# Shaping a minibinder against a RusA family nuclease

This site poses a problem of mixed chemistry. A target helix presents aromatic rings, glutamines and positive charges, while the neighbouring loops and strands offer prolines, small side chains and backbone groups. A binder must cover the nonpolar surfaces without leaving polar groups stripped of water and short of partners.

The target is a RusA family crossover junction endodeoxyribonuclease from Ligilactobacillus aviarius, and the binder is a helical protein of 66 residues. All structures and outcomes here are computed, and none has been tested by experiment.

Target sequence: MKIIVPIAPQQQERPRYAKRGRFVQVYDPKKTKIFKRQLGQFVKQYMRENELQPFTEPIVVSVIFYRPLQKSISRVEKQRRLGGIHPPSVKPDVSNYLKSFEDGLNGVLWKDDALIIKEIIEKRYSESPHLEIEVTEWSERYGNTRQETNHDVSAKRE

Starting binder: DENARFLFHKILKEEEKIGKELGLSAEEIGARVAKRAKEAGMKDFEADFLQNMYLEQAKLAEEEAQ

Predicted complex (target, then binder):
């Protein structure tokens, strides 16, 4: 299953802290919070439109983070970045893109992050910032000798 | 469809440019974005998402400018 989400990648920003007596409240800054909500909303609606259920078995998650170009670069450098010659070797770190992404889809595309046994992550440039998501069940890749091949494996659990 | 990401970006970029030139509000630009998305054959949920995404991005940009 491959999903294209037309929103710009957003890193997991440093959480904010508010002291409430002996407790520390941890919360996301605004950009991170909005990204997680928008990501979850789009994917949930995509799943509804395609009659997809959340994954409940072990999964492999692949995601490409297509981030925007910097504003002040030459035309030549822009083309090099879009062509993949100059990948985004700058902040945000790919791990911080991954963190916000996982949090936004936890309980949405899969029942729990614990189901993710392998992740393949990449960041690239694009003039059309977006996420490209691919999720497959682990059994389909490594142990599946059954004749059943199907993009809707999670729905068969019922 | 596989081209949806390019169509989303194209519509957003073009309508924002036109709206700024005409002095339209963010709400007016968002409505034009949704209308154009539906005319281009996007599903209703995609058009609604695009409109809401624009409005939230515009609100965030306004707050950052203060």
């Amino acid at each position: 299953m491959k999903i294209i989400v037309p929103i710009a990648p957003q890193q997991q920003e440093r959480p904010r802290y508010a002291k409430r007596g002996r407790f520390v409240q941890v919360y996301d800054p605004k950009k991170t919070k909005i990204f997680k909500r928008q990501l979850g909303q789009f994917v949930k609606q995509y799943m509804r439109e395609n009659e997809l259920q959340p994954f409940t078995e072990p999964i492999v998650v692949s995601v490409i983070f297509y981030r925007p170009l910097q504003k002040s670069i030459s035309r030549v450098e822009k083309q090099r970045r879009l062509g993949g010659i100059h990948p985004p070797s700058v902040k945000p770190d790919v791990s911080n893109y991954l963190k916000s992404f996982e949090d936004g889809l936890n309980g949405v595309l899969w029942k729990d992050d614990a189901l993710i046994i392998k992740e393949i992550i990449e960041k690239r440039y694009s003039e059309s910032p977006h996420l490209e998501i691919e999720v497959t069940e682990w059994s389909e890749r490594y142990g599946n000798t059954r004749q059943e091949t199907n993009h809707d494996v999670s729905a068969k659990r019922e | 469809d596989e081209n949806a990401r390019f169509l989303f970006h194209k519509i957003l970029k073009e309508e924002e440019k036109i709206g700024k030139e005409l002095g339209l509000s963010a709400e007016e630009i968002g409505a034009r974005v949704a209308k154009r998305a539906k005319e281009a054959g996007m599903k209703d949920f995609e058009a609604d998402f695009l409109q809401n995404m624009y409005l939230e991005q515009a609100k965030l940009a306004e707050e950052e400018a203060q």

The binder's first helix lies against target I4, P6 and the stretch from E127 to H130. Its third helix runs along the target helix spanning K30 to E49. Each step makes replacements in the reference, the best design so far, which is initially the starting binder.

## Step 1: R5→N/F49→H

R5→N/F49→H is predicted to bind far worse. In the reference, binder R5 rests on target I4 and H130, and binder F49 on target I7, Q38 and F42. Both replacements offer less nonpolar surface, a plausible cost, but the variant has no reliable placement to inspect. It is dropped.

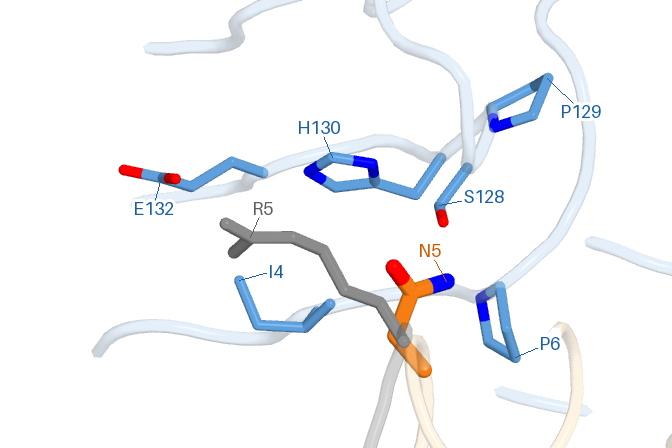
R5→N, overlaid on the earlier design's pose near target I4 and H130, with the old side chain gray, the new one orange and target residues blue. Only one of the repeated predictions is pictured each time, with dashes for its possible hydrogen bonds; the text goes by what most predictions agree on, which may be fewer bonds.

## Step 2: F49→L/E64→D

With F49→L/E64→D, the modelled interaction gets weaker, and the reference stays. The variant's position on the target is uncertain. Leucine keeps binder position 49 hydrophobic but lacks the flat ring that meets target F42. Binder E64 only grazes target K31, so the lost ring is the likelier cause.

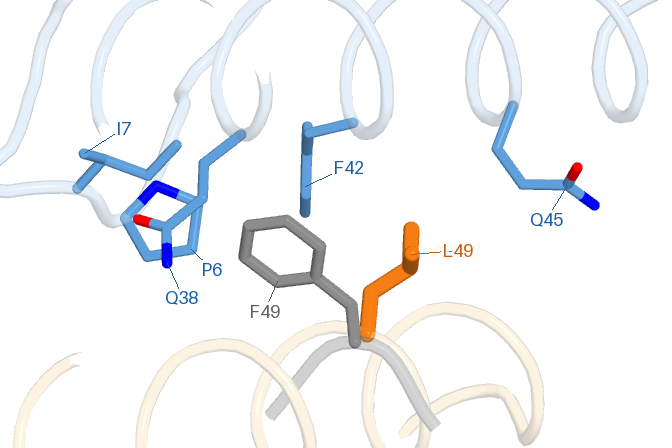
F49→L beside target I7, Q38 and F42.

## Step 3: R5→Y/H9→K

R5→Y/H9→K is predicted to be harmless, scoring about level with the reference, which is retained. Binder Y5 lies on target P6, S128 and P129 instead of I4 and H130. Binder K9 finds no lasting partner, giving up the histidine's contact with target S128 and its hydrogen bond to the E127 backbone. Binder L50 also takes over from F8 on target P6. Gains and losses may cancel.

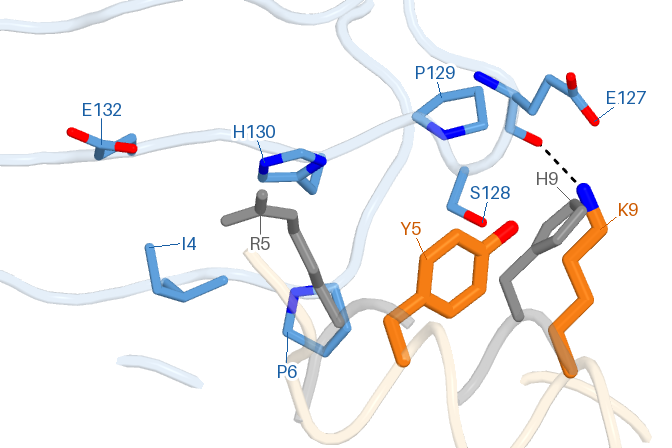
R5→Y/H9→K near target P6, E127, S128 and P129.

## Step 4: F6→M/E63→Q

F6→M/E63→Q scores below the reference and is set aside. Binder F6 had covered target S128, and binder E63 had formed a salt bridge with target K30. Methionine is more flexible than the ring, and glutamine is uncharged. With no dependable model of the complex, either could be responsible.

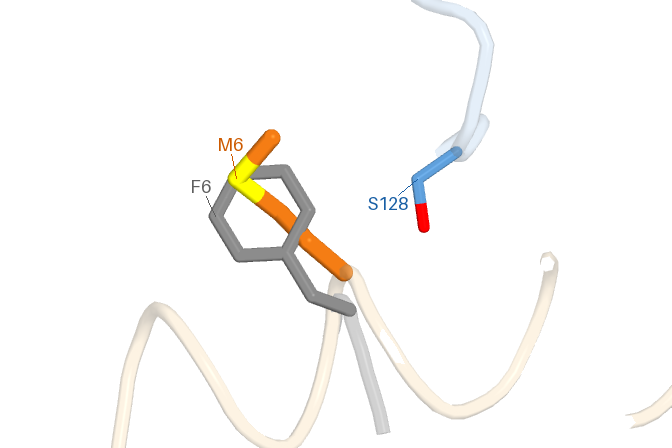
F6→M beside target S128.

## Step 5: F49→I/E64→Q

The prediction for F49→I/E64→Q is weaker binding, so the reference holds. Again the binder has no well-defined placement. Histidine, leucine and isoleucine at binder position 49 have all accompanied losses. Although each came with another replacement, the pattern suggests that the surface around target I7 and F42 suits a large nonpolar ring.

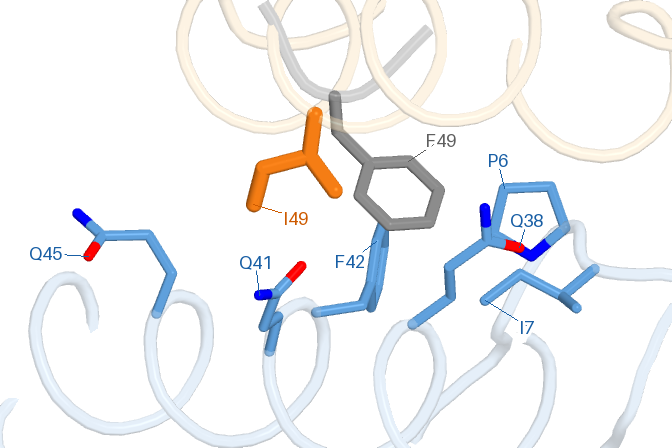
F49→I among target I7, Q38, Q41 and F42.

## Step 6: L7→Q/F45→W

L7→Q/F45→W makes the modelled interaction much stronger and becomes the reference. Binder W45 keeps the phenylalanine's contacts with target Q45, Y46 and E49, and its larger ring system also reaches F42. Binder position 7 stays off the target, which makes tryptophan the likelier contributor.

Other contacts shift too. Binder E46 meets target F42, and binder F49 meets target Q41. Binder H9 gains target P129 but loses its backbone hydrogen bond, while binder R5 and F8 leave target H130 and P6, respectively.

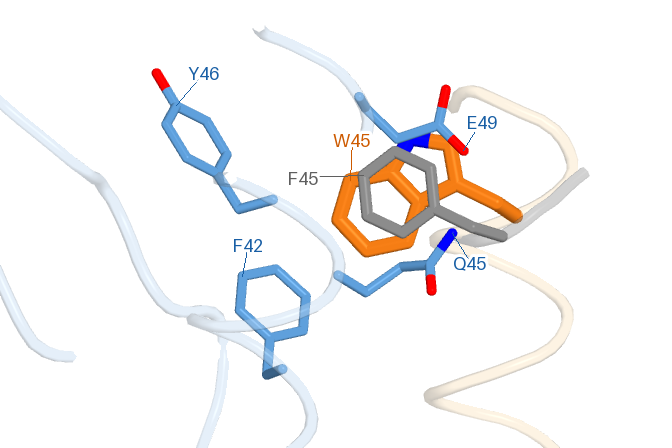
F45→W against target F42, Q45, Y46 and E49.

## Step 7: H9→R/W45→F

H9→R/W45→F scores far below the new reference and is discarded. Binder R9 touches target S128 but not P129, and binder F6 slips off S128. The restored F45 reaches the same target residues as tryptophan, though a smaller ring presumably covers them less fully. Either end of the interface could account for the loss.

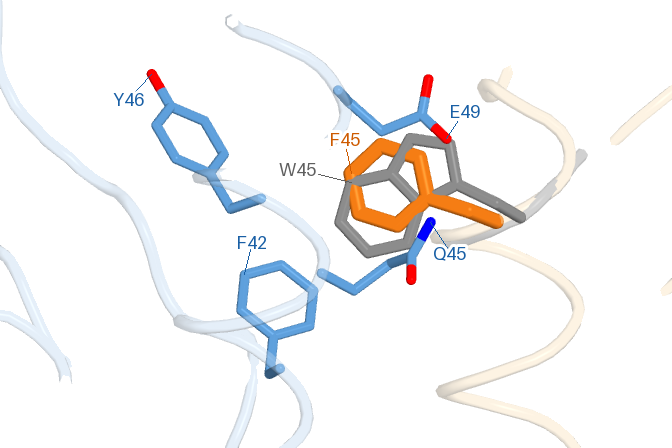
W45→F against target F42, Q45, Y46 and E49.

## Step 8: W45→H/Q57→T

W45→H/Q57→T is predicted to be very harmful, and no trustworthy pose emerges. Histidine is smaller and more polar than tryptophan, probably a poor cover for target F42 and Y46. Binder Q57 has no persistent contact in the reference, but branched threonine could strain its helix. Neither replacement is kept.

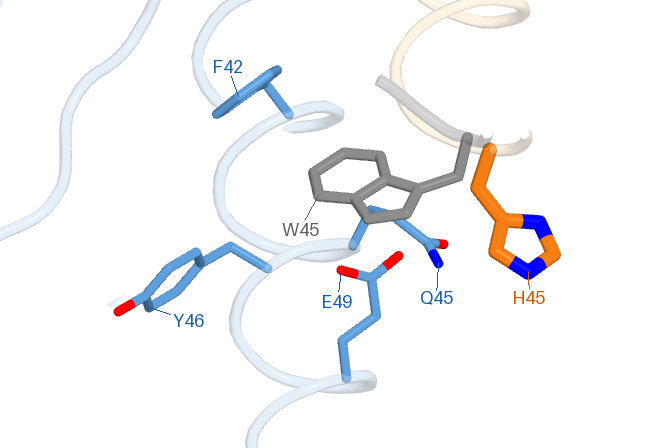
W45→H near target F42, Q45, Y46 and E49.

## Step 9: E56→M/E64→Y

The modelled interaction weakens with E56→M/E64→Y, leaving the reference in place. Binder E56 forms a salt bridge with target R37 and a hydrogen bond with Q38. Methionine trades both for packing on target I34, probably a poor exchange, while binder Y64 holds no contact. Binder H9 moves from target P129 to E127, regaining the backbone hydrogen bond.

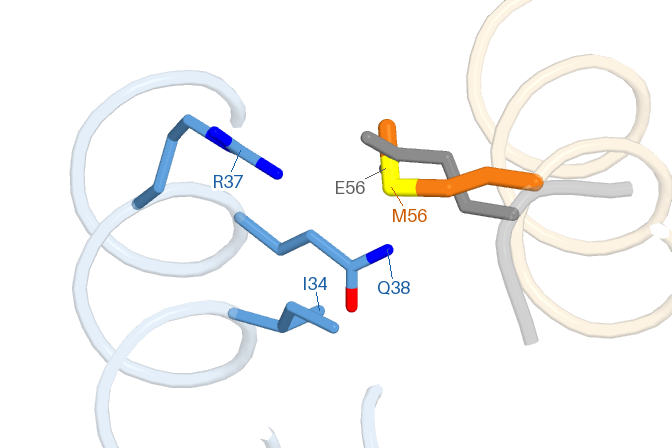
E56→M beside target I34, R37 and Q38.

## Step 10: F6→S/E56→Y

F6→S/E56→Y is predicted to bind much worse and is dropped. Serine removes the binder ring that lay on target S128, and tyrosine removes the charge paired with target R37. Both are plausible costs, but the complex is too uncertain to show where the new side chains go.

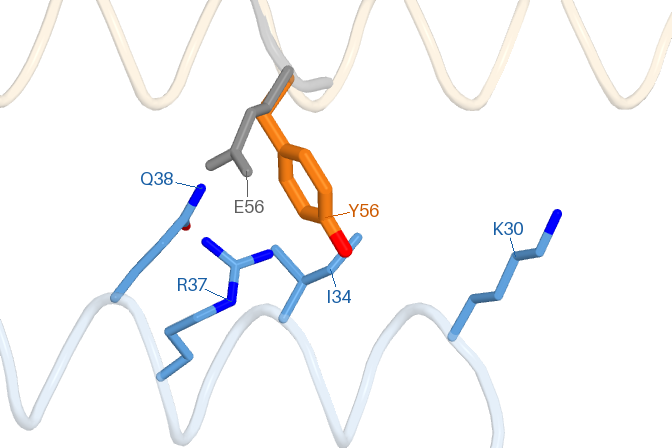
E56→Y, overlaid on the earlier design's pose near target I34, R37 and Q38.

## Step 11: E46→Q/L50→Y

E46→Q/L50→Y scores below the reference, which stands. Binder Q46 loses the glutamate's contact with target F42, and Y50 sits on target P6 as leucine did. Binder R5 gains hydrogen bonds to target S128 and contact with H130, but binder F6 leaves S128 and H9 leaves P129. The bulkier tyrosine may displace the first helix, and the added hydrogen bonds appear not to compensate.

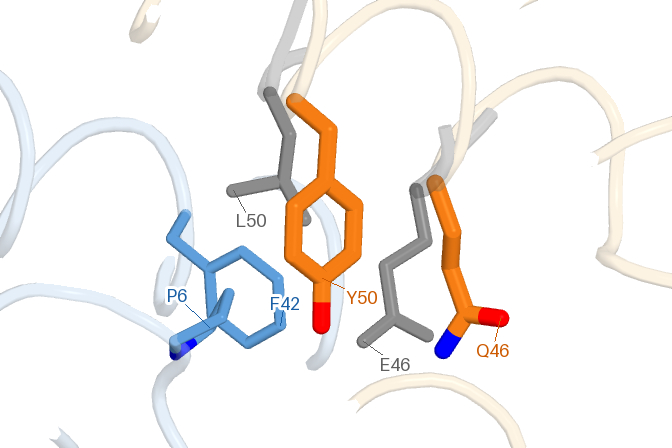
E46→Q/L50→Y with target P6 and F42.

## Step 12: L60→I/E63→V

L60→I/E63→V leaves the modelled interaction essentially unchanged and is not adopted. Binder I60 rests on target K30 and I34, just as leucine does. Binder V63 gives up the salt bridge to K30 at no evident cost, perhaps because a charge pair near the helix end competes with surrounding water.

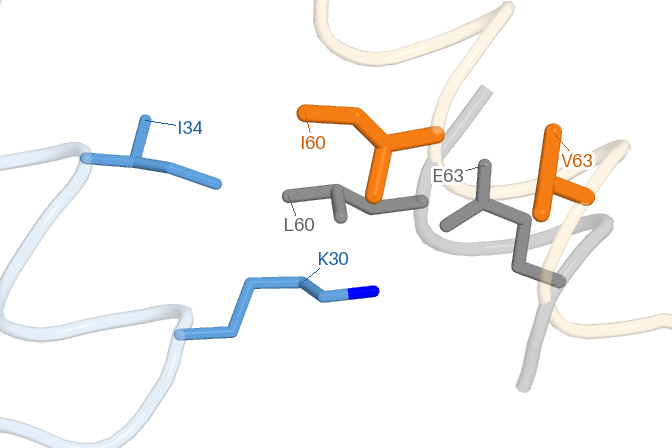
L60→I/E63→V near target K30 and I34.

## Step 13: E56→S/E63→L

E56→S/E63→L is predicted to be harmful, so the reference remains. Short S56 only brushes target I34, R37 and Q38, and L63 hardly reaches target K30. Binder E46 and L50 lose their packing, though binder R5 and F8 regain target H130 and P6. Since step 12 tolerated losing E63, suspicion falls mainly on the missing E56.

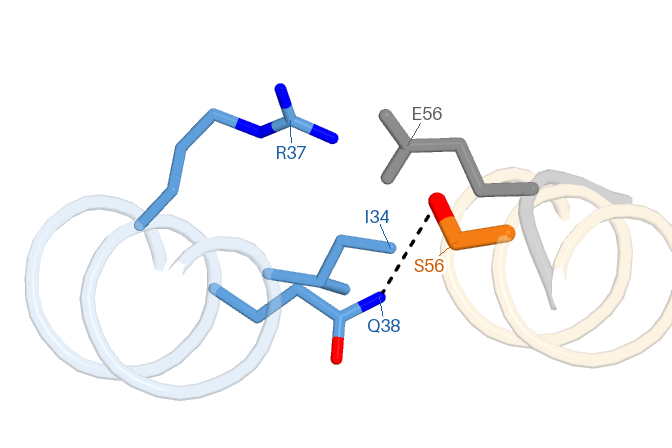
E56→S beside target I34, R37 and Q38.

## Step 14: R5→I/H9→Y

R5→I/H9→Y is predicted to bind better and becomes the reference. Where arginine had only skimmed target I4, binder I5 settles against I4, P6 and H130, a surface suited to a compact hydrophobic group. Binder Y9 keeps target S128 and P129 and adds a hydrogen bond to the P129 backbone. Binder K13 pairs with target E127 and binder L60 reaches target K31, while binder F6 leaves S128. Both replacements plausibly contribute.

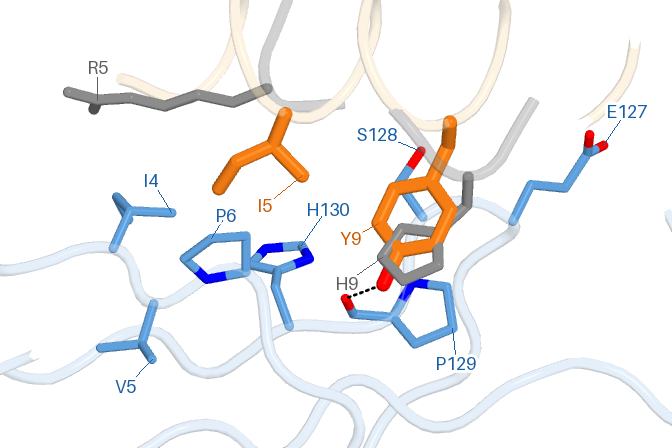
R5→I/H9→Y among target I4, P6, S128, P129 and H130.

## Step 15: I5→W/E56→Y

With I5→W/E56→Y, the modelled interaction gets much weaker, and neither replacement is carried forward. Binder W5 keeps target I4 and P6 but misses H130, and binder K13 loses its salt bridge. Binder Y56 lies on target I34 and R37 without the glutamate's salt bridge or hydrogen bond, while binder L60 shifts from target K31 to I34. Extra aromatic bulk seems a poor substitute for matched charge.

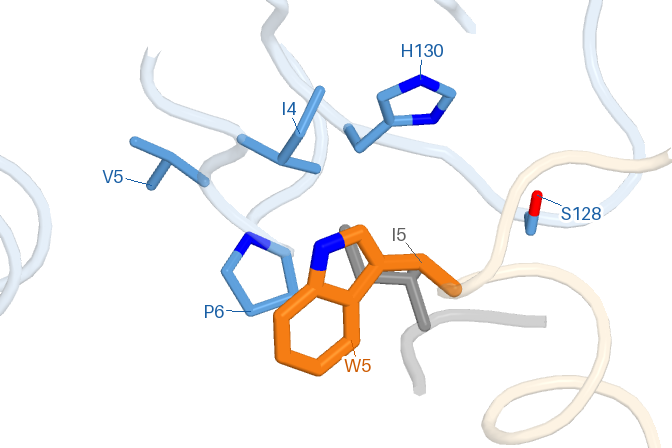
I5→W beside target I4, P6 and H130.

## Step 16: M53→L/E64→F

M53→L/E64→F scores well below the reference, a large loss, and is discarded. Binder L53 touches target I7 and Q38 as methionine does, though its branching may fit less well. Binder E64 now has a salt bridge to target K31, which F64 reduces to simple packing. Binder L60 gains target I34. The contacts alone hardly explain so steep a drop.

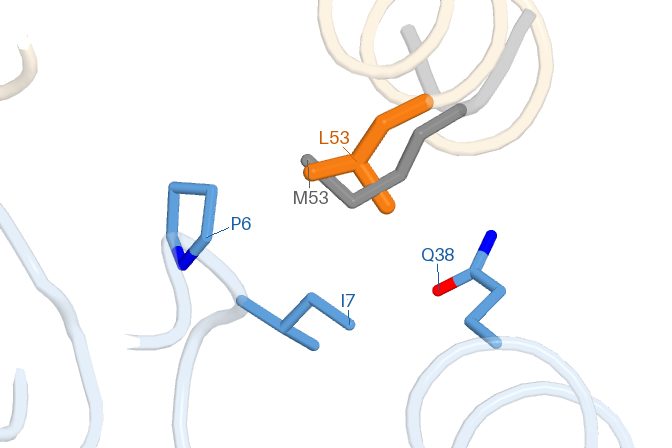
M53→L near target P6, I7 and Q38.

## Step 17: F8→Y/L50→V

F8→Y/L50→V is predicted to be helpful and becomes the reference. Binder position 8 has no stable target contact with either ring, V50 keeps the leucine's contact with target P6, and binder I5 loses target H130. These contacts do not account for the gain, although valine may let the binder sit more comfortably over the proline.

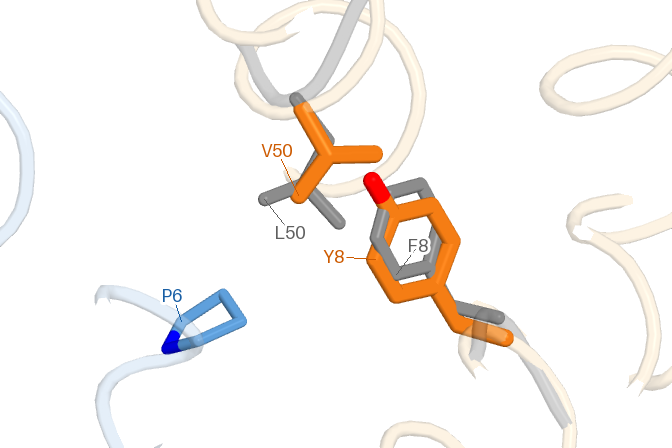
F8→Y/L50→V near target P6.

## Step 18: V33→I/L55→P

V33→I/L55→P strengthens the modelled interaction and is adopted. Neither position, in the binder's second and third helices, holds a target contact. Elsewhere, binder I5 gains target S128 and H130, and binder Y8 reaches target P6. Binder E2 and I5 leave target I4, and binder F49 leaves target I7. The effect is presumably indirect. Proline usually disrupts a helix, so this gain deserves caution.

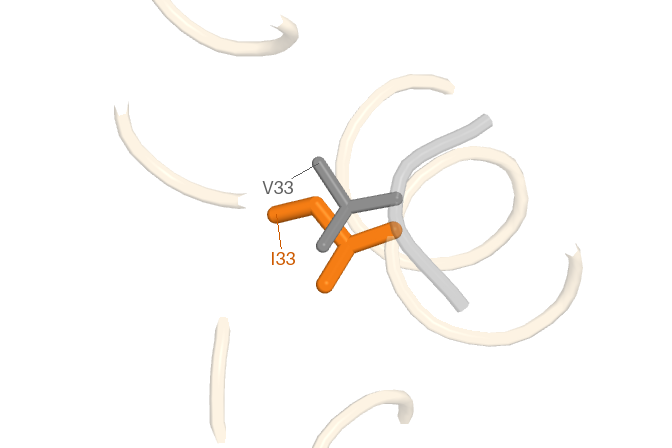
V33→I, with no target residue close enough to be drawn.

## The resulting design

The overall best design comes from step 18. It carries R5→I/L7→Q/F8→Y/H9→Y/V33→I/F45→W/L50→V/L55→P and is predicted to bind far better than the starting binder, with a confidently modelled interface.

Final binder: DENAIFQYYKILKEEEKIGKELGLSAEEIGARIAKRAKEAGMKDWEADFVQNMYPEQAKLAEEEAQ

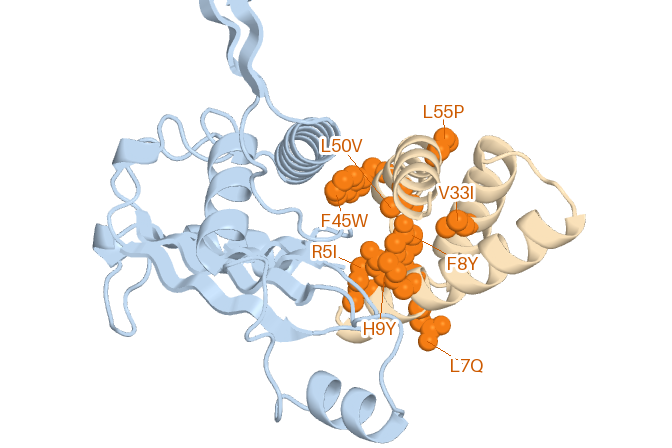
The final complex, with the target pale blue, the binder pale orange and side chains that differ from the start as orange spheres.

## What this target wants from a binder

Because replacements came in pairs, these preferences are inferences. The predictions favor large aromatic side chains on the third helix: binder W45 across target F42, Q45, Y46 and E49, and binder F49 against target Q38, Q41 and F42. Smaller or more polar substitutes at either position accompany weaker predicted binding.

Further along, they favor keeping binder M53 on target I7 and Q38, and especially binder E56 opposite target R37 and Q38. Every variant lacking that glutamate scores lower. Binder position 60 accepts leucine or isoleucine over target K30 and I34. Of the binder's outer charges, E63 appears dispensable, while E64, paired with target K31, is safer retained.

At the loops, the predictions favor a compact hydrophobic residue at binder position 5 near target P6 and H130, and tyrosine at position 9, which combines packing with a hydrogen bond to the target P129 backbone. Valine suits binder position 50 beside target P6. They argue against tryptophan at 5, tyrosine at 50, and trading the charge pair at 56 for hydrophobic contact.